# Mutating an antibody Fv against a Chitinophagales anti-sigma factor

Target, an anti-sigma factor from a Chitinophagales bacterium: MTKTITQDNLIRYIYNELSAEEASLIEEALKADWESKELYEQLLDSKSQLDKVALQPKKILIDTILAYSRDTAPMEHSL

Starting Fv, with heavy (HC) and light (LC) chains each numbered sequentially: VH: EVQLEQSGAELMKPGASVKISCKATGYDLSGTFMEWIKQRPGHSLEWIGEIMALIGLIYYNEKVKGKVTFTADASSNTAYMQLSSLTSEDSAVYYCARLNTRDNYWGQGTTLTVSS VL: DIELTQSPATLSVTPGDSVSLSCRASQSVGNNLHWYQQKSHESPRLLIKYTSQSVSGIPSRFSGSGSGTDFTLSINSVETEDFGVYFCQQMLINPVTFGGGTKLDIK

A model of the two together, with the target as the first chain:
């Protein structure tokens, strides 16, 4: 870790790709470096926006799967 | 619309404890740094410290070590500052704030009066 | 801790005057110097960020300059709504610190 936090290091931290030692250095830098705090908040907001987009297709897929399941289930015959 | 709404004024006796709340509206506070700031009458602003609840980062100004405790409740989107062992020197207006220059927002302030 | 010294402590002006407020840091803060306005019984409001960058919703008569240890807030043609206290702030190095303030008075 350097004295200056890079965007790549923060992204890896957010995605749990750093070792415990590396993560601890990031957290110490976040306590002291306000530019790093602002970048971290920005990256978290960006990640949140991406997660919202990924979840929308899943809702549509789940609704489709449920509709298909109702249509194929025997109503009058139970095993 | 972003808003930080603080709890109301407090009148306390020396030696007591008080908990000031700061409710965020319009954004999720857990992924942001929340700052607490003290202002005594006729004095400048004094930074107390910060909390970033998502990763559990808390920093207290050395001047307030042992005096304050920060917590946050994600379900109510509310941050808290507890002051213990109150003295007359704790009488001040207390602000919660985001100091991020892209999103700079301050609560309305909570007046704490400690009198014997 | 980085000490921020503001001068003058009080500045009395007539509306329409142009003024400059000084902030001096005890060590270099690069461009990490921000200006706030606080009116009586109100919370502070960010006016200028990172020395000279504009803030949305702030009148263009407010501007900032400087670098390192010496910074200036300029108000071109002061209006009656501008009276209050002005604080400089650094957040390059924890703890975050504020200057002692400059009070801008009418007359």
């Amino acid at each position: 870790m350097t004295k200056t936090i890079t965007q790549d290091n923060l992204i890896r931290y957010i995605y749990n790709e750093l070792s415990a030692e590396e993560a601890s250095l990031i957290e110490e830098a976040l306590k002291a470096d306000w530019e790093s705090k602002e970048l971290y908040e920005q990256l978290l907001d960006s990640k949140s926006q991406l997660d919202k987009v990924a979840l929308q297709p899943k809702k549509i897929l789940i609704d489709t799967i449920l509709a298909y399941s109702r249509d194929t289930a025997p109503m009058e015959h139970s095993l | 619309e972003v808003q930080l709404e603080q709890s109301g004024a407090e009148l306390m006796k020396p030696g007591a404890s008080v908990k000031i709340s700061c409710k965020a509206t319009g954004y999720d506070l857990s992924g942001t740094f929340m700052e607490w700031i003290k202002q005594r009458p006729g004095h400048s602003l004094e930074w107390i410290g910060e909390i970033m609840a998502l990763i559990g980062l808390i920093y207290y100004n050395e001047k307030v070590k042992g005096k304050v405790t920060f917590t946050a409740d994600a379900s109510s989107n509310t941050a808290y500052m507890q002051l213990s062992s109150l003295t007359s020197e704790d009488s001040a207006v207390y602000y919660c704030a985001r100091l991020n220059t892209r999103d700079n927002y301050w609560g309305q302030g909570t007046t704490l009066t400690v009198s014997s | 801790d980085i000490e921020l010294t503001q001068s003058p402590a009080t500045l009395s002006v007539t509306p329409g005057d142009s003024v400059s407020l000084s902030c001096r840091a005890s060590q270099s803060v690069g461009n990490n110097l921000h200006w706030y306005q606080q009116k009586s019984h109100e919370s502070p409001r960010l006016l200028i960020k990172y020395t000279s960058q504009s803030v949305s919703g702030i009148p263009s008569r407010f501007s900032g300059s400087g670098s390192g240890t010496d910074f200036t807030l300029s108000i071109n043609s002061v209006e009656t709504e501008d009276f209050g206290v002005y604080f400089c702030q650094q957040m390059l190095i924890n703890p975050v610190t504020f200057g002692g303030g400059t009070k801008l008075d009418i007359k």

Nothing here has been tested at the bench, so all structures and effects on binding are computed predictions.

## The light chain around target Trp34

Round 1 puts serine in place of LC Ile93 and alanine in place of LC Val96, and the pair is predicted to improve binding. Ile93 has no steady contact, and the serine only grazes target Ala32 and Trp34. Like the valine, Ala96 lies against Trp34, and HC Trp47 now joins it, perhaps because the smaller side chain leaves room. LC Asn94 also gains a hydrogen bond to target Lys37. This design becomes the baseline.

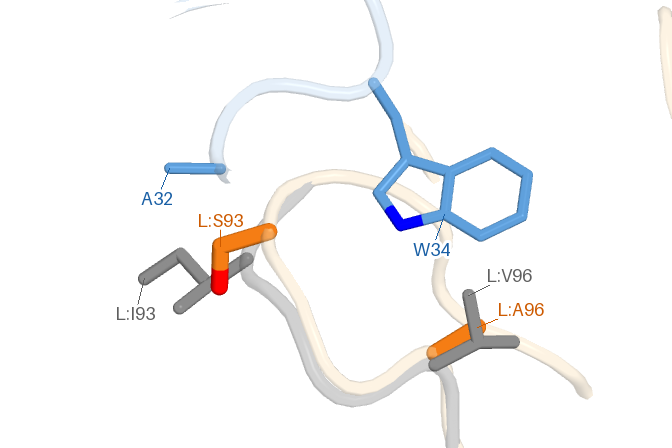
Serine in place of LC Ile93 and alanine in place of LC Val96 near target Ala32 and Trp34, with the old binder laid onto the new pose, old side chains gray, new ones orange and target residues blue. The close-ups each come from a single predicted structure, whose polar contacts are dashed; a bond that most other predictions lack is treated as absent in the text.

Round 2, with tyrosine in place of LC Asn32 and threonine in place of LC Asn94, is superior by the score. Where Asn32 only brushes target Glu35, the longer tyrosine rests on it and forms a hydrogen bond. Thr94 gives up the bond to target Lys37, keeps those to Trp34 and the Lys31 backbone, and adds packing and backbone bonding with Ala32. Elsewhere, LC Ser93 bonds through its backbone to target Trp34, and HC Phe33 reaches target Leu30. Either mutation could be responsible, and both enter the baseline.

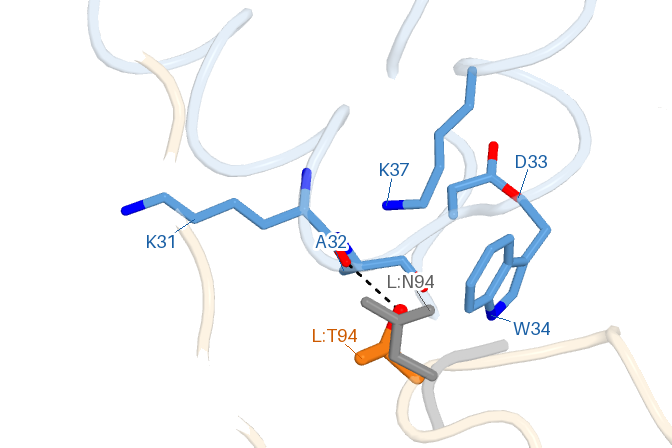
Threonine in place of LC Asn94, with target Lys31, Ala32, Trp34 and Lys37.

In round 3, valine in place of LC Tyr50 and arginine in place of LC Thr94 are computed to be strongly unfavorable. No reliable pose emerges, so only the old contacts offer clues. Valine cannot supply the tyrosine's hydrogen bond to target Glu38, and arginine would bring a long, positive side chain close to target Lys31 and Lys37. The baseline stands.

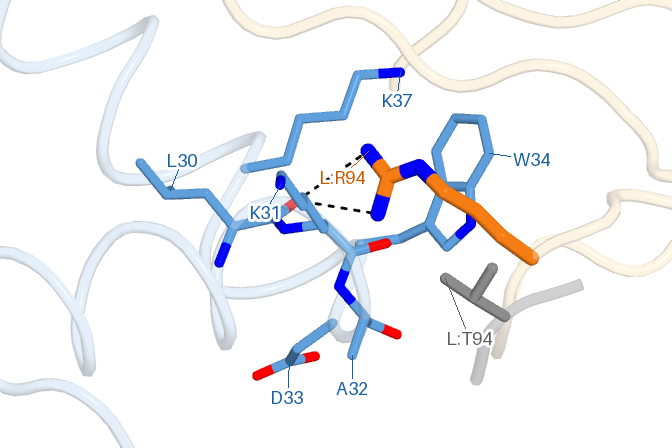
Arginine in place of LC Thr94, with target Lys31, Ala32, Trp34 and Lys37.

## The heavy-chain loops and their light-chain neighbors

Round 4 tries tyrosine in place of HC Ile55 and leucine in place of LC Met91, and is far inferior by the score. Ile55, in CDR-H2, nestles against target Tyr13 and Tyr40, whereas the tyrosine trades both for a hydrogen bond to the backbone of target Ile14. Leu91 still meets target Trp34, but HC Phe33 loses target Leu30. The new bond may be poor compensation for lost nonpolar packing. Neither mutation is kept.

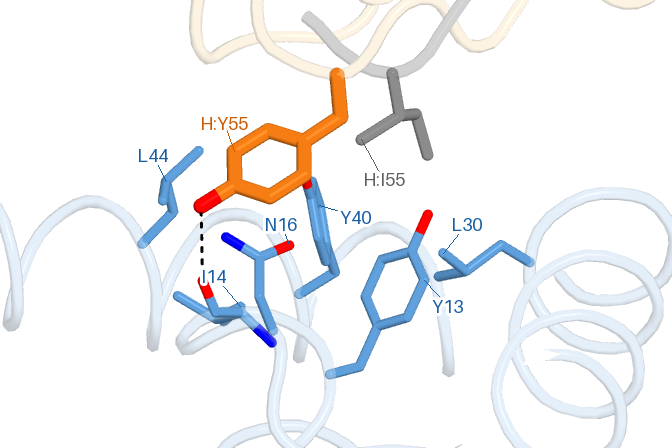
Tyrosine in place of HC Ile55, with target Tyr13, Ile14 and Tyr40.

Round 5 combines proline in place of HC Arg102, glutamine in place of HC Asp103, asparagine in place of LC Thr94 and valine in place of LC Ala96. The set is predicted to impair binding severely. Proline drops the arginine's contact with target Gln42, while position 103 has no steady contact either way. The LC reversions undo earlier gains: Asn94 recovers target Lys37 but loses Ala32, and with valine back, HC Trp47 leaves target Trp34. The set is discarded.

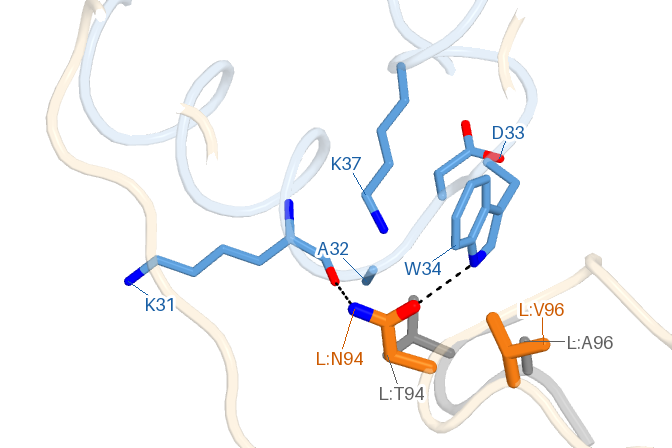
Asparagine in place of LC Thr94 and valine in place of LC Ala96, with target Lys31, Ala32, Trp34 and Lys37.

For round 6, the mutations are glycine in place of HC Phe33, isoleucine in place of HC Met52, tyrosine in place of HC Leu54 and threonine in place of LC Leu92. The result is far inferior by the score, and its pose is uncertain. In the baseline, Phe33 spans target Leu30, Lys37, Tyr40 and Glu41, so glycine probably leaves a cavity. The contacts of Met52 with target Tyr40 and Leu54 with target Leu44 are also at stake, while Leu92 is peripheral. Nothing carries forward.

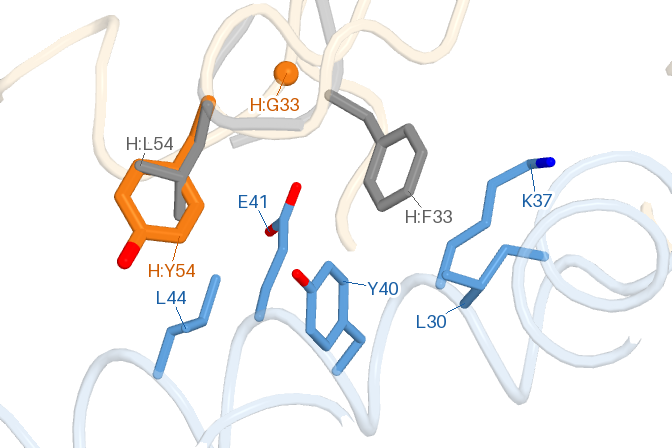
Glycine in place of HC Phe33 and tyrosine in place of HC Leu54, laid onto the earlier pose beside target Leu30, Lys37, Tyr40, Glu41 and Leu44.

Round 7 introduces glutamine in place of HC Phe33, asparagine in place of HC Met52, valine in place of HC Ile55 and glutamine in place of LC Tyr50. Together they are computed to be highly unfavorable, and the model cannot place the Fv with confidence. All three original HC residues touch target Tyr40, and polar or shorter replacements would plausibly cover its ring less well. The bond from Tyr50 to target Glu38 is also at risk. The baseline is unchanged.

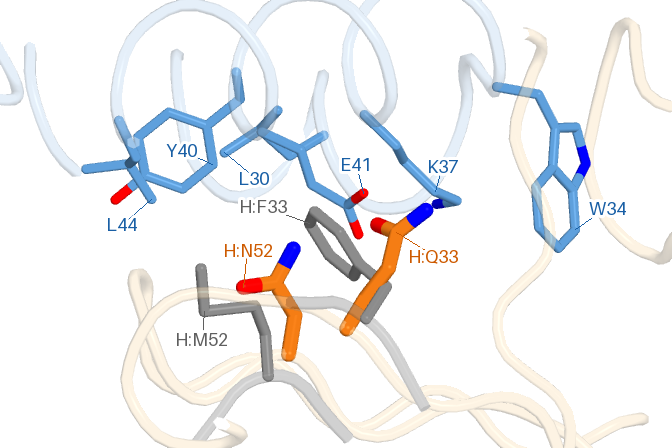
Glutamine in place of HC Phe33 and asparagine in place of HC Met52, laid onto the earlier pose beside target Lys37, Tyr40 and Glu41.

With leucine in place of HC Phe33, phenylalanine in place of HC Leu99, leucine in place of LC Tyr50 and lysine in place of LC Thr94, round 8 is predicted to impair binding greatly. There is no dependable pose. Leucine offers neither the broad ring of Phe33 nor the hydroxyl of Tyr50, and the other two mutations add bulk where Leu99 and Thr94 meet target Trp34. All four are dropped.

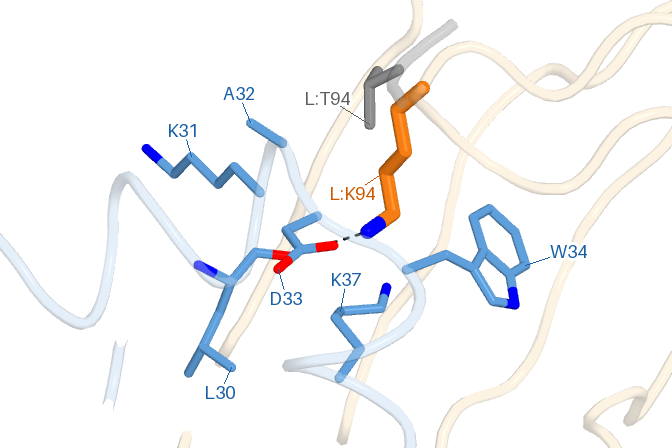
Lysine in place of LC Thr94, with target Lys31, Ala32, Trp34 and Lys37.

Round 9 uses aspartate in place of HC Phe33, tryptophan in place of HC Glu35, tyrosine in place of HC Thr101 and tryptophan in place of LC Thr94. It is far inferior by the score and yields no trustworthy complex. The aspartate would sit near target Glu41, a like charge. The tryptophans may crowd target Trp34, which both original residues touch, and tyrosine may disturb the bonds from Thr101 to target Glu38. The baseline holds.

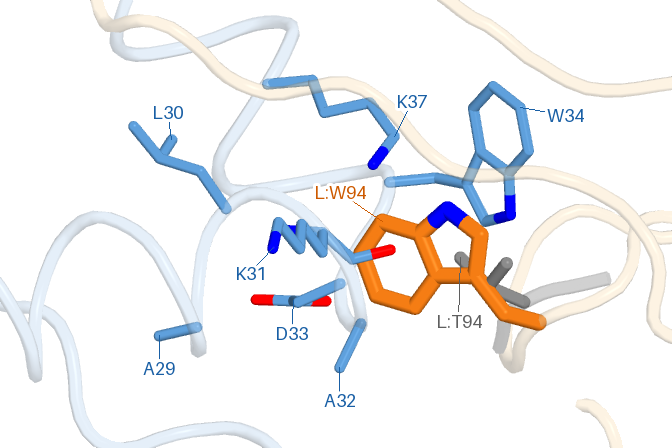
Tryptophan in place of LC Thr94, laid onto the earlier pose beside target Lys31, Ala32, Trp34 and Lys37.

Tryptophan in place of HC Leu57 and lysine in place of HC Thr101, in round 10, are computed to be very unfavorable. The pose is again unresolved. Leu57 lies against target Glu27 and Lys31, where an indole may not fit. Lysine might seem suited to target Glu38, but the compact threonine already bonds to it through both backbone and side chain. The pair is set aside.

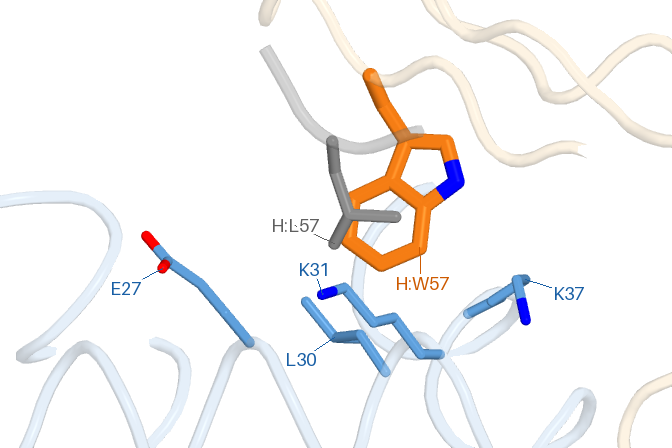
Tryptophan in place of HC Leu57, with target Glu27, Leu30 and Lys31.

## Around target Trp34, Glu38 and Glu41

Round 11 has serine in place of HC Asn100 and isoleucine in place of LC Met91, and is inferior by the score. Asn100, in CDR-H3, rests on target Glu38 and hydrogen-bonds to target Glu41, while serine seems too short to do more than skim them. Ile91 keeps the contact with target Trp34, but LC Tyr50 loses its bond to Glu38. Neither mutation stays.

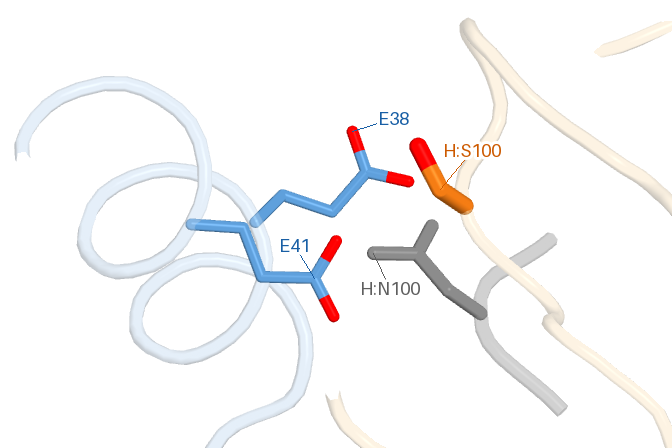
Serine in place of HC Asn100, with target Glu38 and Glu41.

Round 12 brings glutamate in place of HC Met52, phenylalanine in place of HC Tyr59, tyrosine in place of HC Leu99 and glutamine in place of LC Ser93. The combination is predicted to impair binding. Glu52 adds a hydrogen bond to target Tyr40, Phe59 extends from target Lys31 to Glu27 and Leu30, and Tyr99 stays on target Trp34. However, Gln93 loses the backbone bond to Trp34, and HC Thr32, Phe33 and Glu35 each shed a contact. With gains and losses this mixed, the contacts give no clear explanation. The baseline remains.

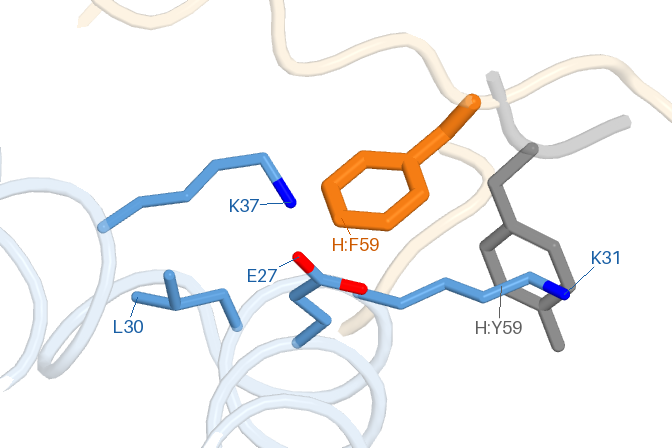
Phenylalanine in place of HC Tyr59, with target Glu27, Leu30 and Lys31.

In round 13, phenylalanine in place of HC Glu35 and phenylalanine in place of LC Met91 are computed to be strongly unfavorable. Both rings touch target Trp34, as the old side chains do. But HC Trp47 loses Trp34, HC Phe33 loses target Leu30, and LC Tyr50 no longer bonds to target Glu38, which suggests an overfilled pocket. Both are dropped.

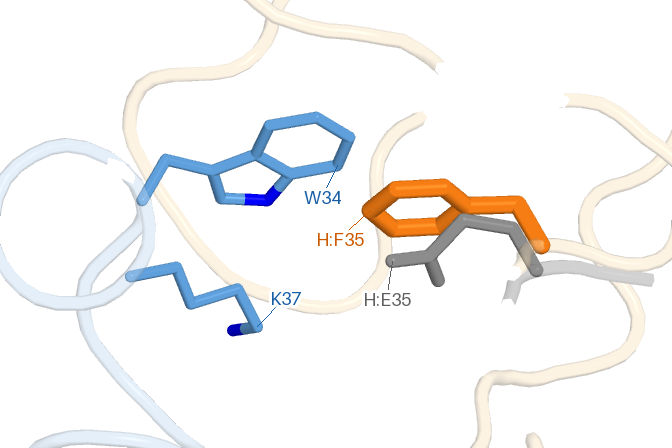
Phenylalanine in place of HC Glu35, with target Trp34 and Lys37.

Round 14, with leucine in place of HC Gly31 and lysine in place of LC Thr94, is far inferior by the score. Like the glycine, Leu31 only grazes target Glu41 and Leu44, now along with Ser48. Lys94 bonds to the backbone of target Leu30 and Lys31, but loses the bonds to Ala32 and Trp34 and puts its charge near Lys37. Repulsion there is a likely cost, despite a new salt bridge from HC Glu35 to Lys37. The baseline is retained.

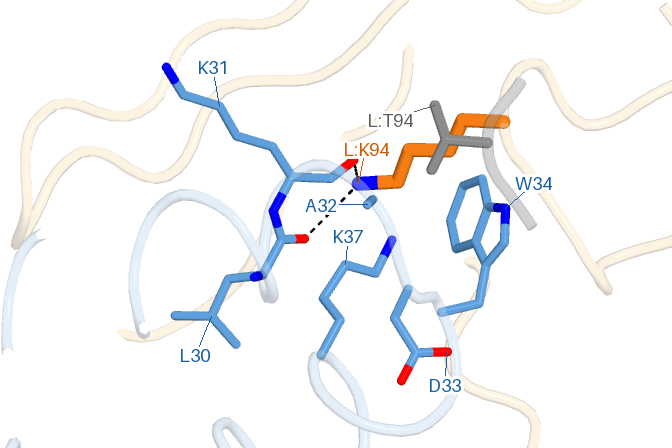
Lysine in place of LC Thr94, with target Leu30, Lys31, Ala32, Trp34 and Lys37.

Threonine in place of HC Leu54 and methionine in place of HC Leu99 make up round 15, which is predicted to impair binding. Methionine preserves the contact with target Trp34, but the shorter, more polar threonine no longer reaches target Leu44, and HC Phe33 slips off target Leu30. That lost packing may outweigh a new bond from LC Thr94 to target Lys37. Neither mutation is adopted.

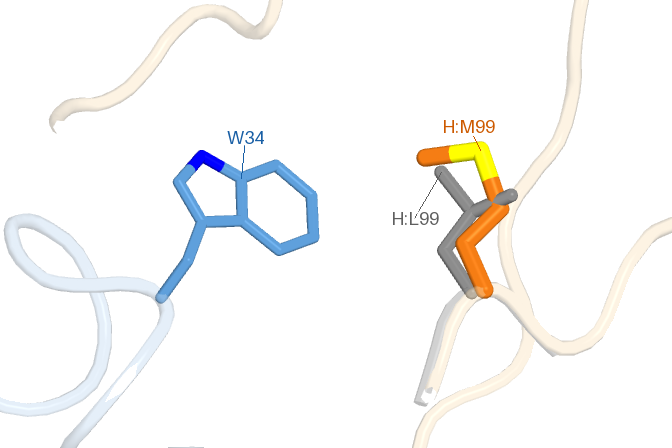
Methionine in place of HC Leu99, with target Trp34.

## CDR-H1, CDR-L1 and nearby loops

Round 16 tests histidine in place of HC Phe33 and isoleucine in place of LC Leu92, a pair computed to be highly unfavorable. No convincing pose is found. Leu92 makes only glancing contact with target Ala32, Asp33 and Trp34, so suspicion falls on the histidine, whose smaller, polar ring may not cover what Phe33 does. The baseline stands.

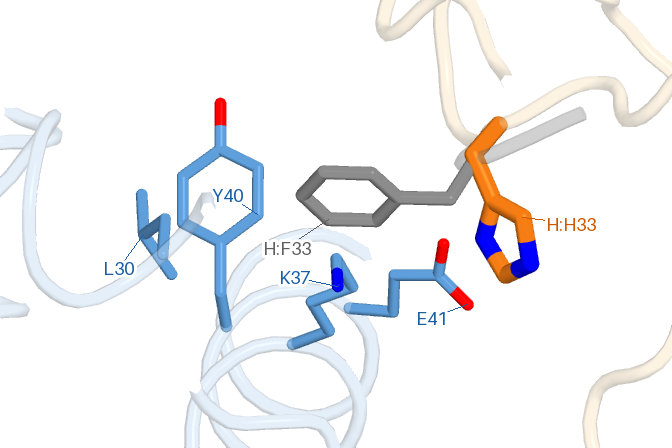
Histidine in place of HC Phe33, with target Leu30, Lys37, Tyr40 and Glu41.

Round 17 combines leucine in place of HC Gly31, tyrosine in place of HC Arg102, histidine in place of LC Tyr32 and arginine in place of LC Ser54. The design is superior by the score. Tyr102 lies against target Glu38, whereas the arginine touches Gln42. His32 stays on target Glu35 without the tyrosine's hydrogen bond, Leu31 remains marginal, and LC position 54 has no steady contact before or after. These changes do not clearly account for the gain, though Leu31 is evidently tolerated, which points to Lys94 as the problem in round 14. All four enter the baseline.

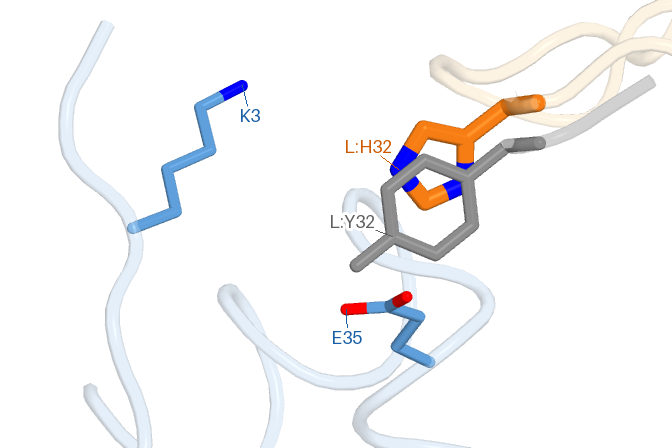
Histidine in place of LC Tyr32, with target Lys3 and Glu35.

Round 18 puts glycine in place of HC Leu31, serine in place of HC Glu50, glutamine in place of LC Met91 and asparagine in place of LC Ala96. It is predicted to impair binding severely. The pose shifts, and Gly31 brushes only target Glu41. Ser50 holds target Lys37 by a hydrogen bond, and the salt bridge passes to HC Glu35. Gln91 stays on target Trp34 and bonds to its backbone, but Asn96, HC Glu35 and HC Trp47 all lose that residue, suggesting that its pocket opens. None is kept.

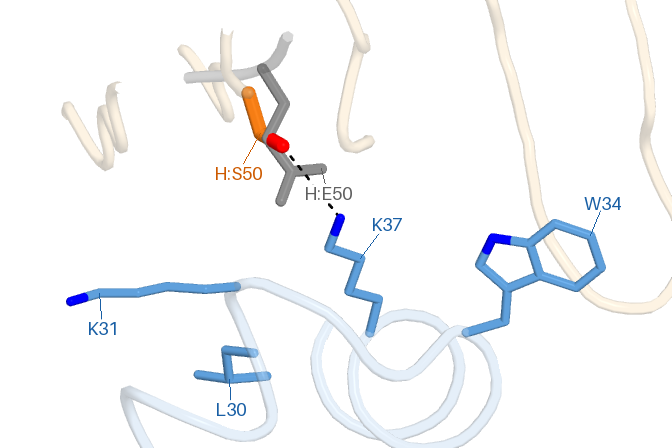
Serine in place of HC Glu50, with target Trp34 and Lys37.

## What the target wants from a binder

The best design is the round 17 baseline, which carries forward rounds 1 and 2. It is far superior to the start by the score, and its predicted interface is confident.

Final Fv: VH: EVQLEQSGAELMKPGASVKISCKATGYDLSLTFMEWIKQRPGHSLEWIGEIMALIGLIYYNEKVKGKVTFTADASSNTAYMQLSSLTSEDSAVYYCARLNTYDNYWGQGTTLTVSS VL: DIELTQSPATLSVTPGDSVSLSCRASQSVGNHLHWYQQKSHESPRLLIKYTSQRVSGIPSRFSGSGSGTDFTLSINSVETEDFGVYFCQQMLSTPATFGGGTKLDIK

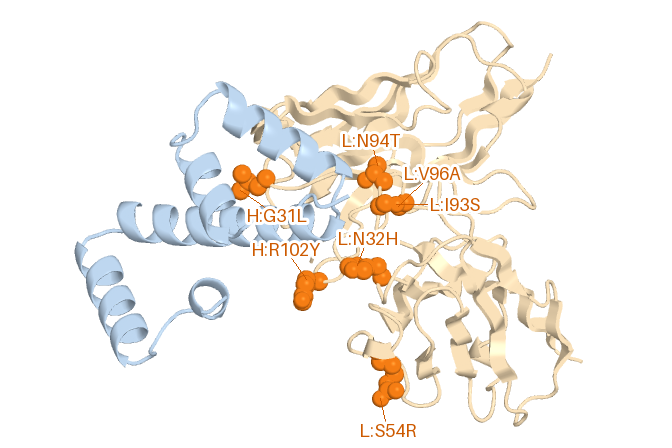
The final complex, with the target pale blue, the binder pale orange and side chains that differ from the start as orange spheres.

Every round changes several residues, so preferences at single positions are inferences. The predictions favor a snug pocket for target Trp34, lined by HC Glu35, Trp47 and Leu99 and by LC Met91 and a small Ala96. At its edge, they favor compact polar residues, LC Ser93 and Thr94, with the threonine also holding the backbone of target Lys31 and Ala32.

Along the helix bearing target Tyr40 and Leu44, they favor nonpolar cover from HC Phe33, Met52, Leu54 and Ile55. No variant lacking Phe33 gives a reliable pose. The target's charges call for well-placed partners: HC Glu50 for Lys37, HC Arg98 and Asn100 for Glu41, and HC Thr101 and LC Tyr50 for Glu38. Rings at HC 102 and LC 32 suit the rim, over target Glu38 and Glu35.

The predictions disfavor extra aromatic bulk around target Trp34, long positive side chains at LC 94 near target Lys37, and giving up nonpolar packing for an isolated hydrogen bond.